The target was a DUF306 domain-containing protein from Cellvibrio.

Target sequence: MNTRFLLYITIGLMSLTGCAHKNTSTAELVNTYWKLVEIKGTAVAVSDNQREPHMVLNAEQRVAGSDGCNRLMGGYQLSGDSLQFTQMASTRMACLQGASQADLIGVTLPQTARYAIQGEQLELRDASGAIIARFKAVALP

Starting binder sequence: SLEEKKKEMLERIKNSPEKRKFYRKFISGPQKKSDYTDEEFKEALDKYSEEDLDRLQDIFEFFARQ

Structure prediction before any mutation:
């Protein structure tokens, strides 16, 4: 009797531990691959053979990425939830597809004033508090 | 092709502990390491889709040569 009772208690503890395990973590702003999913309220479209728009911020206050047509590069300043991109520039290659979206990304990101992260989701807001971009963190396997 | 991209990535990091250390900042997994062997990195790349390799290549091109 006691051995069967102890096995039930052990199984119950294992189940409770498994249920209590936290499966989500908040992504860090820096050293994360941020895939752009929404710009100025519009879902990002990616055509075949087009690079997905994205950005990465490194620990040396540099940002680089793609608007889907051209490379983006620049700096950033970070203080608490305040985020400002500085000296943003892009390459100037002919844009076969997605030119309007790429242009919108290029004029929108410099408007950033604040950021917020919930789980794997990043929101950028301008100085008025309006959401101007949404990103999703992508982890490599 | 996928296999060609994998070979190119392996050649870029071959004999470069600094590049491997840099890329591990973006790799998720059950156990993070401060250093990967070439064989361990090759085994990890076998799990990558072509899109994952494109992402890793962009990270490399952006920041591996500061």
């Amino acid at each position: 009797m006691n051995t069967r009772f102890l096995l039930y208690i052990t199984i119950g503890l294992m189940s409770l531990t498994g249920c209590a395990h936290k499966n989500t973590s908040t992504a860090e702003l820096v050293n994360t691959y941020w895939k752009l999913v929404e710009i100025k309220g519009t879902a990002v479209a990616v055509s075949d053979n087009q690079r997905e728009p994205h950005m990465v911020l490194n620990a040396e206050q540099r940002v680089a990425g793609s608007d889907g047509c051209n490379r983006l590069m620049g700096g950033y300043q970070l203080s608490g939830d305040s985020l400002q991109f500085t000296q943003m520039a892009s390459t100037r290659m002919a844009c076969l597809q997605g030119a309007s979206q790429a242009d919108l990304i290029g004029v929108t990101l410099p408007q950033t004033a604040r950021y917020a992260i919930q789980g794997e989701q990043l929101e950028l807001r301008d100085a008025s508090g309006a959401i101007i971009a949404r990103f999703k963190a992508v982890a490599l396997p | 092709s996928l296999e060609e991209k994998k070979k190119e990535m392996l050649e870029r990091i071959k004999n470069s502990p600094e590049k491997r250390k840099f890329y591990r900042k973006f790799i998720s997994g059950p156990q993070k390491k401060s250093d990967y062997t070439d064989e361990e990195f090759k085994e990890a790349l076998d799990k990558y889709s072509e899109e994952d390799l494109d992402r890793l290549q962009d990270i490399f091109e952006f920041f591996a040569r500061q």

All structures and binding effects described here were inferred by computation, not observed.

## Mutant 1

The binder replacement p.Phe63Leu altered a helix 4 residue that lay against target Val56, Asn58 and Ala64. It improved predicted binding, and the mutant became the working design. Leu63 made no lasting contact, but binder Phe62 reached target Val56, and binder Tyr23 and Phe26 reached target Leu140. The smaller side chain may have let the binder settle differently.

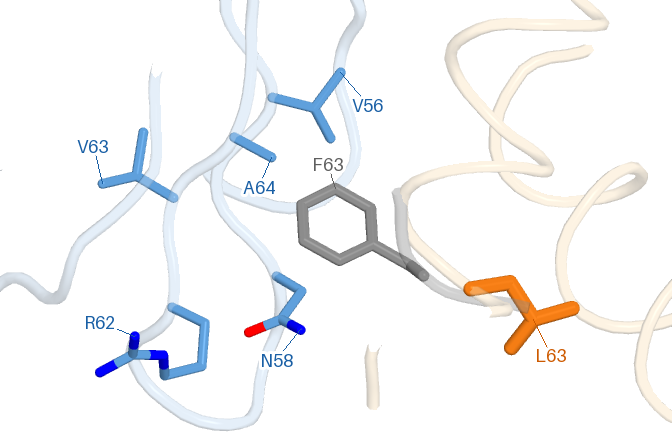
Binder p.Phe63Leu near target Val56, Asn58 and Ala64, with the old side chain gray, the new one orange and target residues blue. Here and below, any dashes link polar atoms that lie close in one sampled model; the text counts only contacts that most of the models share.

## Mutant 2

In a binder loop, p.Ser28Ile replaced a serine that grazed target Ala139 and Leu140. According to the prediction, this mutant bound far worse than the working design. No reliable complex emerged; a branched side chain may have crowded the loop.

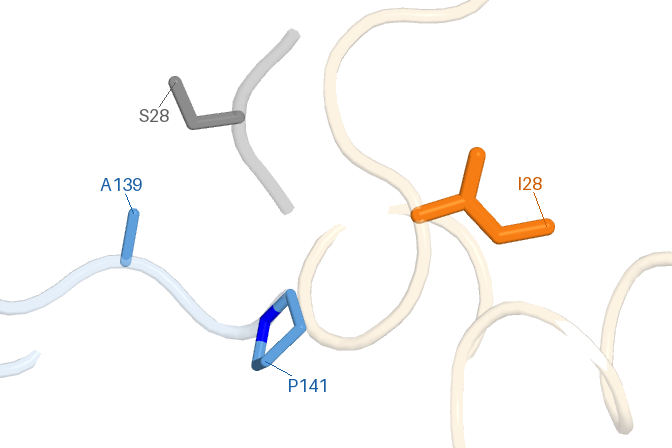
Binder p.Ser28Ile, overlaid on the earlier pose, with target Ala139 and Pro141.

## Mutant 3

The replacement p.Phe62Lys removed a binder ring that rested on target Val56, Asn58, Arg62, Val63 and Ala64. The model suggested much lower affinity. The binder could not be placed with confidence, perhaps because lysine brought positive charge near target Arg62 and Arg71.

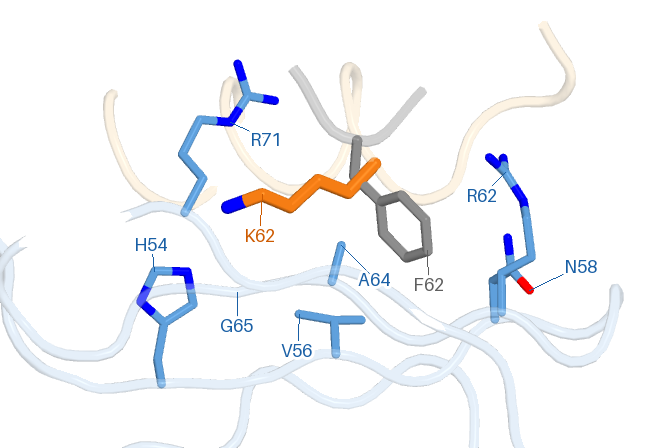
Binder p.Phe62Lys with target Val56, Arg62, Ala64 and Arg71.

## Mutant 4

This mutant combined p.Ser28Asp, p.Asp52Thr and p.Glu61Asp. Binder Ser28 had grazed target Ala139 and Leu140, Asp52 had lain against target Pro141, and Glu61 had brushed target Arg71. Together they worsened predicted binding. The new residues made faint contact at most, and the binder shifted, losing packing on target Val56 and Leu140 while gaining contacts at Asn31 and Ala137. No single replacement could be blamed.

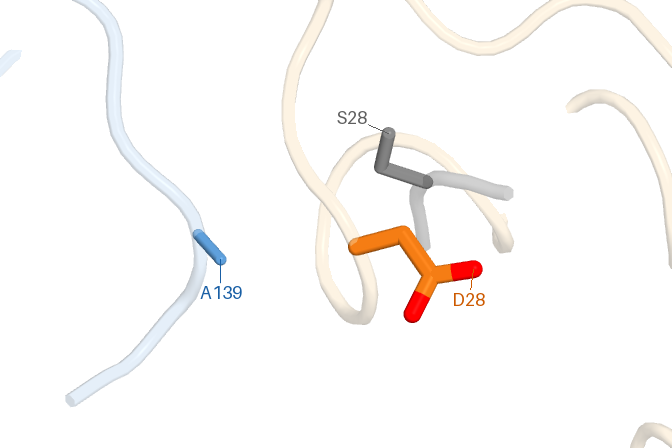
Binder p.Ser28Asp with target Ala139.

## Mutant 5

The replacement p.Asp52Glu lengthened a binder side chain that touched target Pro141. The mutant was predicted to bind far worse and had no dependable pose. Charge was conserved, so length may have mattered, although the contacts did not establish a cause.

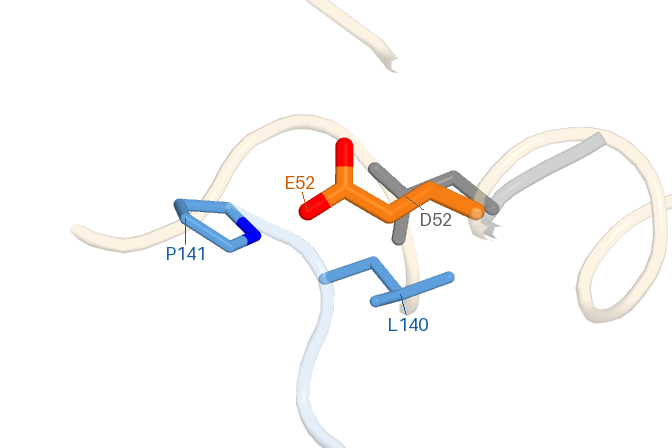
Binder p.Asp52Glu with target Leu140 and Pro141.

## Mutant 6

Helix 4 received p.Glu51Pro, p.Asp52Thr and p.Leu56Trp. Binder Glu51 had sat near the like-charged target Glu52, Asp52 against target Pro141, and Leu56 against target Leu140. Modelled affinity fell. Trp56 spread across target Tyr33, Arg51, His54, Leu140 and Pro141, but the binder moved, and its Tyr23 and Tyr48 lost packing at the target's C terminus. Tryptophan's bulk or proline's strain on the helix could have contributed.

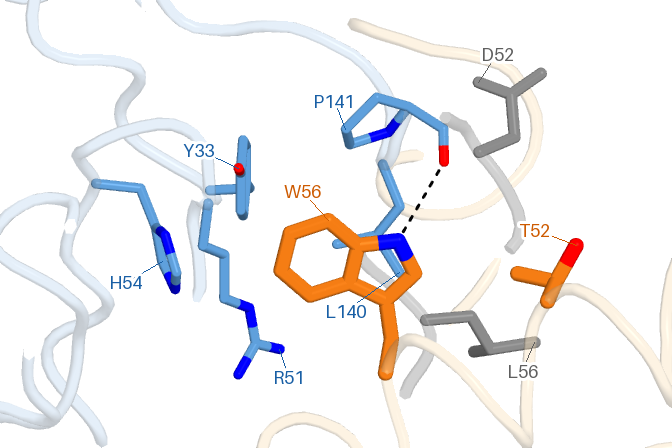
Binder p.Leu56Trp and p.Asp52Thr with target Tyr33, His54, Leu140 and Pro141.

## Mutant 7

The replacement p.Tyr48Phe removed the hydroxyl from a binder loop residue lying against target Leu140 and Pro141. It strengthened predicted binding and was carried forward. Phe48 kept both contacts, suggesting that this nonpolar patch suited a plain ring.

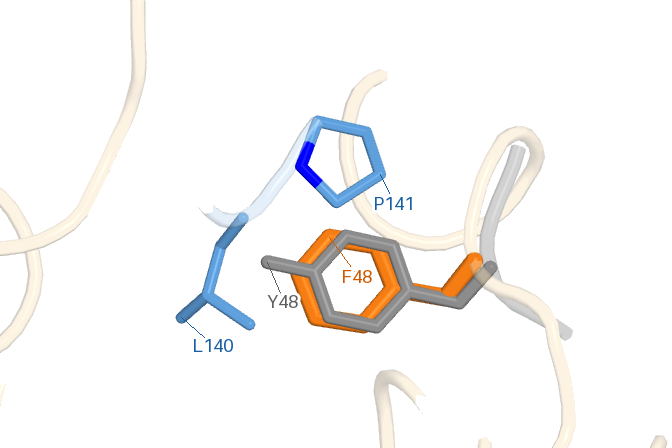
Binder p.Tyr48Phe with target Leu140 and Pro141.

## Mutant 8

This mutant carried p.Lys25Ala, p.Ile59Phe and p.Phe62Met. Binder Lys25 had touched target Asn31, Ile59 target Tyr33, and Phe62 the target strands around Val56 and Ala64. It was predicted to bind far worse than the working design. Ala25 still met Asn31, Met62 reached only Ala64 and Gly65, and Phe59 moved onto Val56. Binder Phe26 lost target Asn31, Thr32 and Val56, possibly displaced by the new ring.

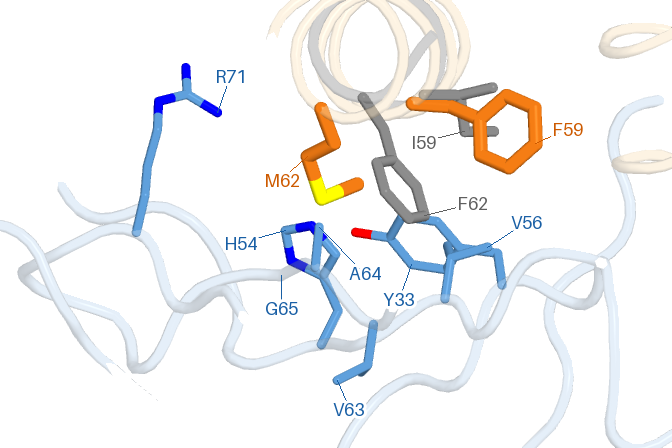
Binder p.Phe62Met and p.Ile59Phe with target Tyr33, Val56, Ala64 and Gly65.

## Mutant 9

The replacement p.Ser28Pro altered a binder residue whose backbone, in the working design, hydrogen-bonded to that of target Leu140. The model suggested a large loss of affinity. Pro28 lay against target Pro141 without that bond, and binder Phe26 left target Val56. Proline lacks an amide hydrogen, but the poor showing of isoleucine suggested that this loop also favored a small, flexible residue.

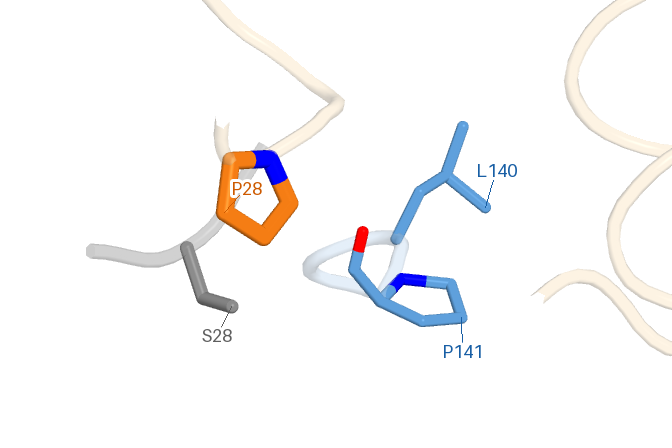
Binder p.Ser28Pro with target Leu140 and Pro141, the old binder overlaid on the new pose.

## Mutant 10

The replacement p.Phe62Tyr added a hydroxyl to the binder ring near target Val56 and Ala64. Predicted binding was essentially unchanged, and the mutant was not kept. Tyr62 hydrogen-bonded to target His54 and the Gly65 backbone, while binder Asp58 lost its packing on His54. The cost of stripping water from the hydroxyl may have offset the new bonds.

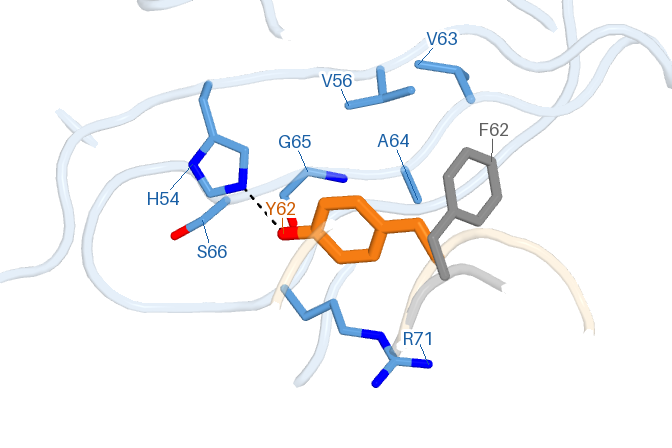
Binder p.Phe62Tyr with target His54, Val56, Gly65 and Arg71.

## Mutant 11

Here p.Ile59Phe alone enlarged the binder residue resting on target Tyr33. According to the prediction, the mutant bound far worse. As in mutant 8, Phe59 moved to target Val56, and binder Phe26 exchanged target Asn31, Thr32 and Val56 for Tyr33. This replacement thus sufficed for the rearrangement, probably because the two rings competed for space.

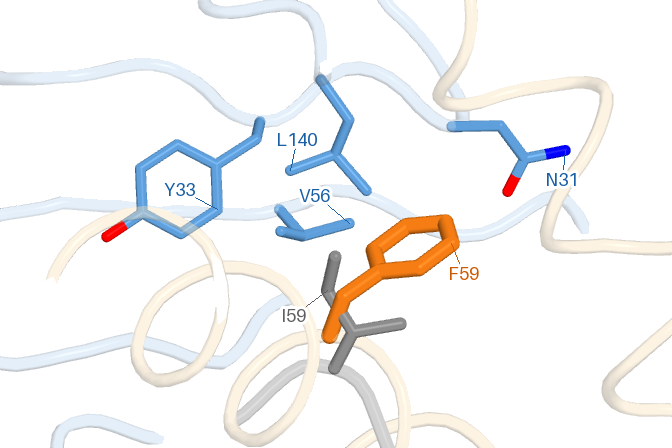
Binder p.Ile59Phe with target Asn31, Tyr33, Val56 and Leu140.

## Mutant 12

This mutant combined p.Gln31Arg, p.Phe62Tyr and p.Arg65Glu. Binder Gln31 had no lasting contact, Phe62 lay on the target strands, and Arg65 sat near the like-charged target Arg71. Modelled affinity rose, and all three replacements entered the working design. Binder Arg31 made no stable contact, Tyr62 again bonded to target His54 and Gly65, and Glu65 formed a salt bridge with Arg71. Turning repulsion into attraction was a plausible explanation, but p.Arg65Glu was not tested alone.

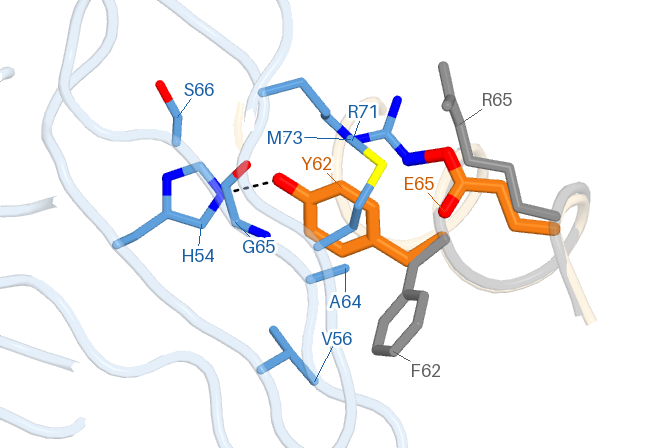
Binder p.Phe62Tyr and p.Arg65Glu with target His54, Gly65 and Arg71.

## Mutant 13

The replacement p.Lys25Glu reversed the charge of a binder helix 2 residue lying against target Asn31. It weakened predicted binding. Glu25 only skimmed Asn31, so lost packing may have contributed; the contacts showed no charge clash.

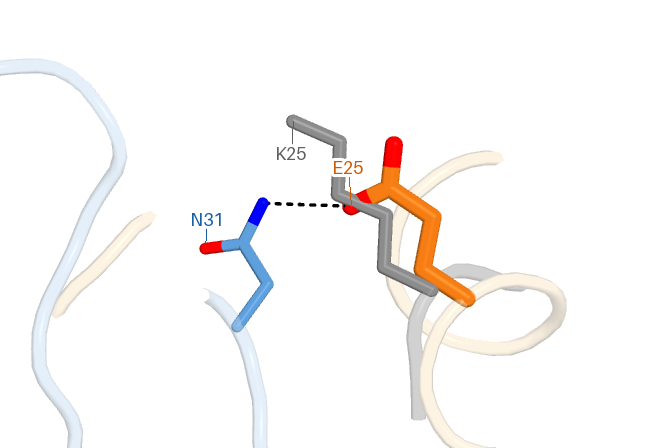
Binder p.Lys25Glu with target Asn31.

## Mutant 14

The next replacements were p.Lys5Arg, p.Ile27Val and p.Phe41Tyr. Binder Lys5 and Phe41 had no steady target contact, and Ile27 brushed target Ala139, Leu140 and Pro141. The mutant was predicted to bind better and became the working design. The altered positions touched the target as before, but binder Arg31 gained a hydrogen bond to the target Leu140 backbone, and binder Ile59 regained target Tyr33. The benefit was probably indirect and could not be assigned to one replacement.

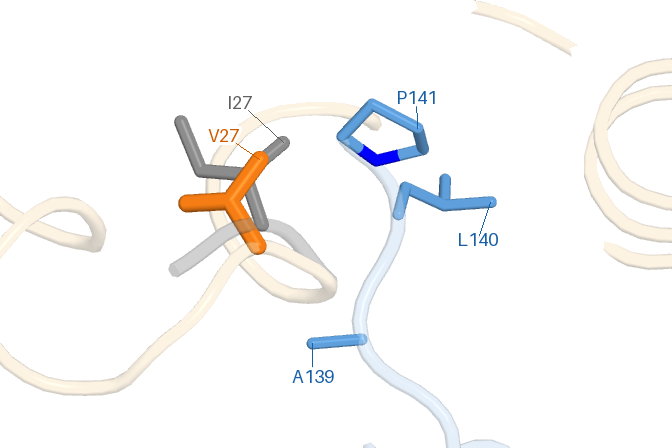
Binder p.Ile27Val with target Ala139, Leu140 and Pro141.

## Mutant 15

This mutant carried p.Phe26Met, p.Ala44Lys and p.Arg55His. Binder Phe26 had contacted target Asn31, Thr32, Tyr33, Val56 and Leu140, and Ala44 had grazed target Pro141. Binder Arg55 had lain on target Tyr33 and Val138 and formed a salt bridge with target Glu52. The model suggested far lower affinity. No trustworthy pose was found, plausibly because two well-connected residues changed at once.

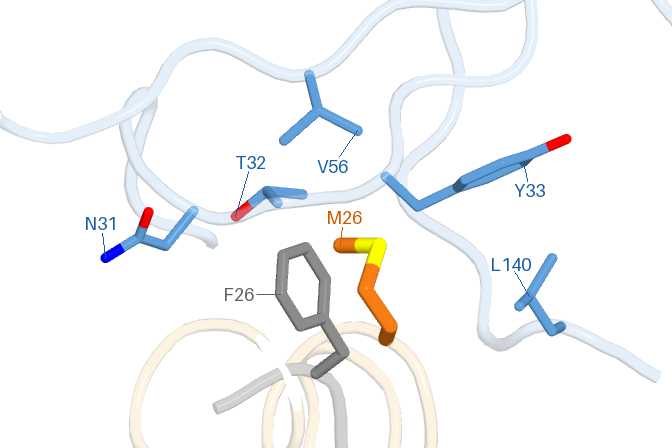
Binder p.Phe26Met with target Asn31, Thr32, Tyr33, Val56 and Leu140.

## Mutant 16

The replacement p.Lys32Glu reversed a binder loop charge that only brushed target Asn31. Predicted binding stayed about the same, and the working design was retained. Glu32 made no lasting contact, and binder Arg31 lost its hydrogen bonds to the backbone of target Leu140 and Pro141, suggesting that those bonds contributed little.

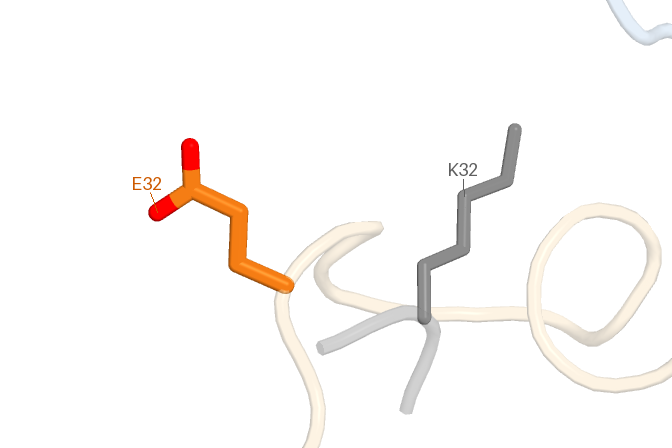
Binder p.Lys32Glu, with the old binder overlaid on the new pose and no target residue close enough to be drawn.

## Mutant 17

The replacement p.Tyr23Ala removed a binder side chain that packed against target Leu140 and hydrogen-bonded to the Pro141 backbone. The mutant was predicted to bind far worse. Ala23 made neither contact, and binder Phe26 lost target Asn31, Thr32 and Val56. Tyr23 probably both held the target's C terminus and helped position Phe26.

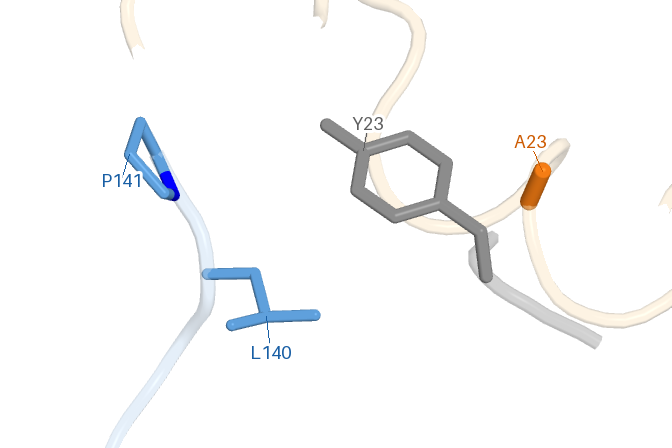
Binder p.Tyr23Ala with target Leu140 and Pro141.

## Mutant 18

The replacement p.Tyr62Asp removed a binder ring that bonded to target His54 and covered Val56, Ala64, Gly65 and Arg71. Modelled affinity stayed about where it was, and the mutant was not adopted. Asp62 hydrogen-bonded to His54 and the Gly65 backbone, still touched Val56 and Ala64, and formed a salt bridge with Arg71. Charge pairing apparently compensated for the ring, consistent with the poor prediction for lysine here.

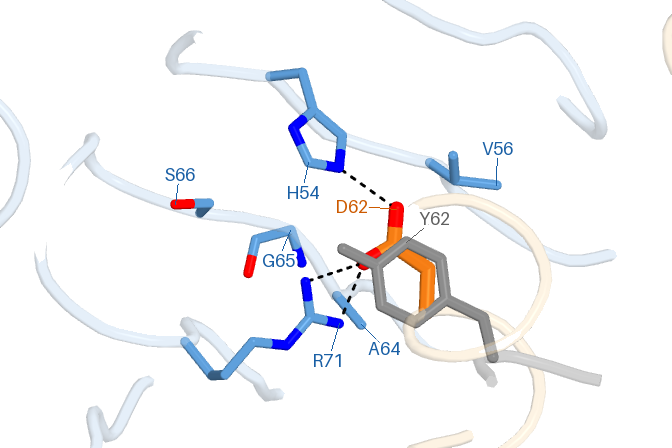
Binder p.Tyr62Asp with target His54, Gly65 and Arg71.

## Mutant 19

This mutant combined p.Ala44Tyr, p.Glu51Lys and p.Leu56Thr. Binder Ala44 had grazed target Pro141, Glu51 had sat near target Glu52, and Leu56 had packed against target Leu140. Together they weakened predicted binding. Tyr44 still only grazed Pro141, Lys51 found no stable partner, Thr56 scarcely reached Leu140, and binder Ile59 lost target Tyr33. Reduced nonpolar packing may have outweighed the relief of charge repulsion.

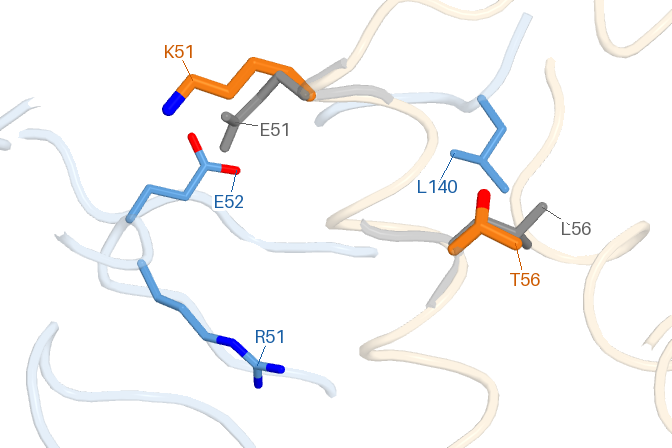
Binder p.Glu51Lys and p.Leu56Thr with target Arg51, Glu52 and Leu140.

## Overall design

Mutant 14 was the best design, with a confidently modelled interface and far better predicted binding than the start. It carried p.Lys5Arg, p.Ile27Val, p.Gln31Arg, p.Phe41Tyr, p.Tyr48Phe, p.Phe62Tyr, p.Phe63Leu and p.Arg65Glu.

Final binder sequence: SLEERKKEMLERIKNSPEKRKFYRKFVSGPRKKSDYTDEEYKEALDKFSEEDLDRLQDIFEYLAEQ

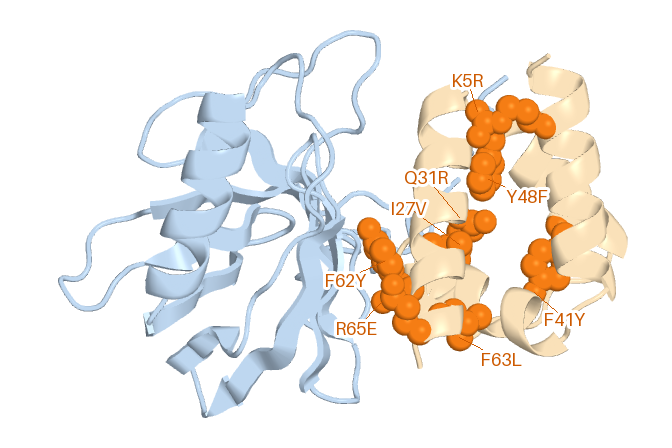
The final complex, with the target pale blue, the binder pale orange and side chains that differ from the start as orange spheres.

The predictions favored nonpolar packing around target Leu140 and Pro141, supplied by binder Tyr23, Phe48 and Leu56. They also favored binder Phe26 spanning target Asn31 to Tyr33, Val56 and Leu140, with modestly sized Ile59 beside it and leucine rather than phenylalanine at 63. Binder Arg55 and Asp58 paired with target Glu52 and Arg51, although neither was tested alone. Binder position 62 accepted an aromatic ring or aspartate, and an acidic residue at 65 plausibly suited target Arg71.

In the binder, the predictions argued against lysine at 62, phenylalanine at 59, alanine at 23, glutamate at 25 or 52, and isoleucine or proline in place of Ser28. New contacts generally failed to improve predicted binding when they came at the expense of existing packing on target Val56 and Leu140.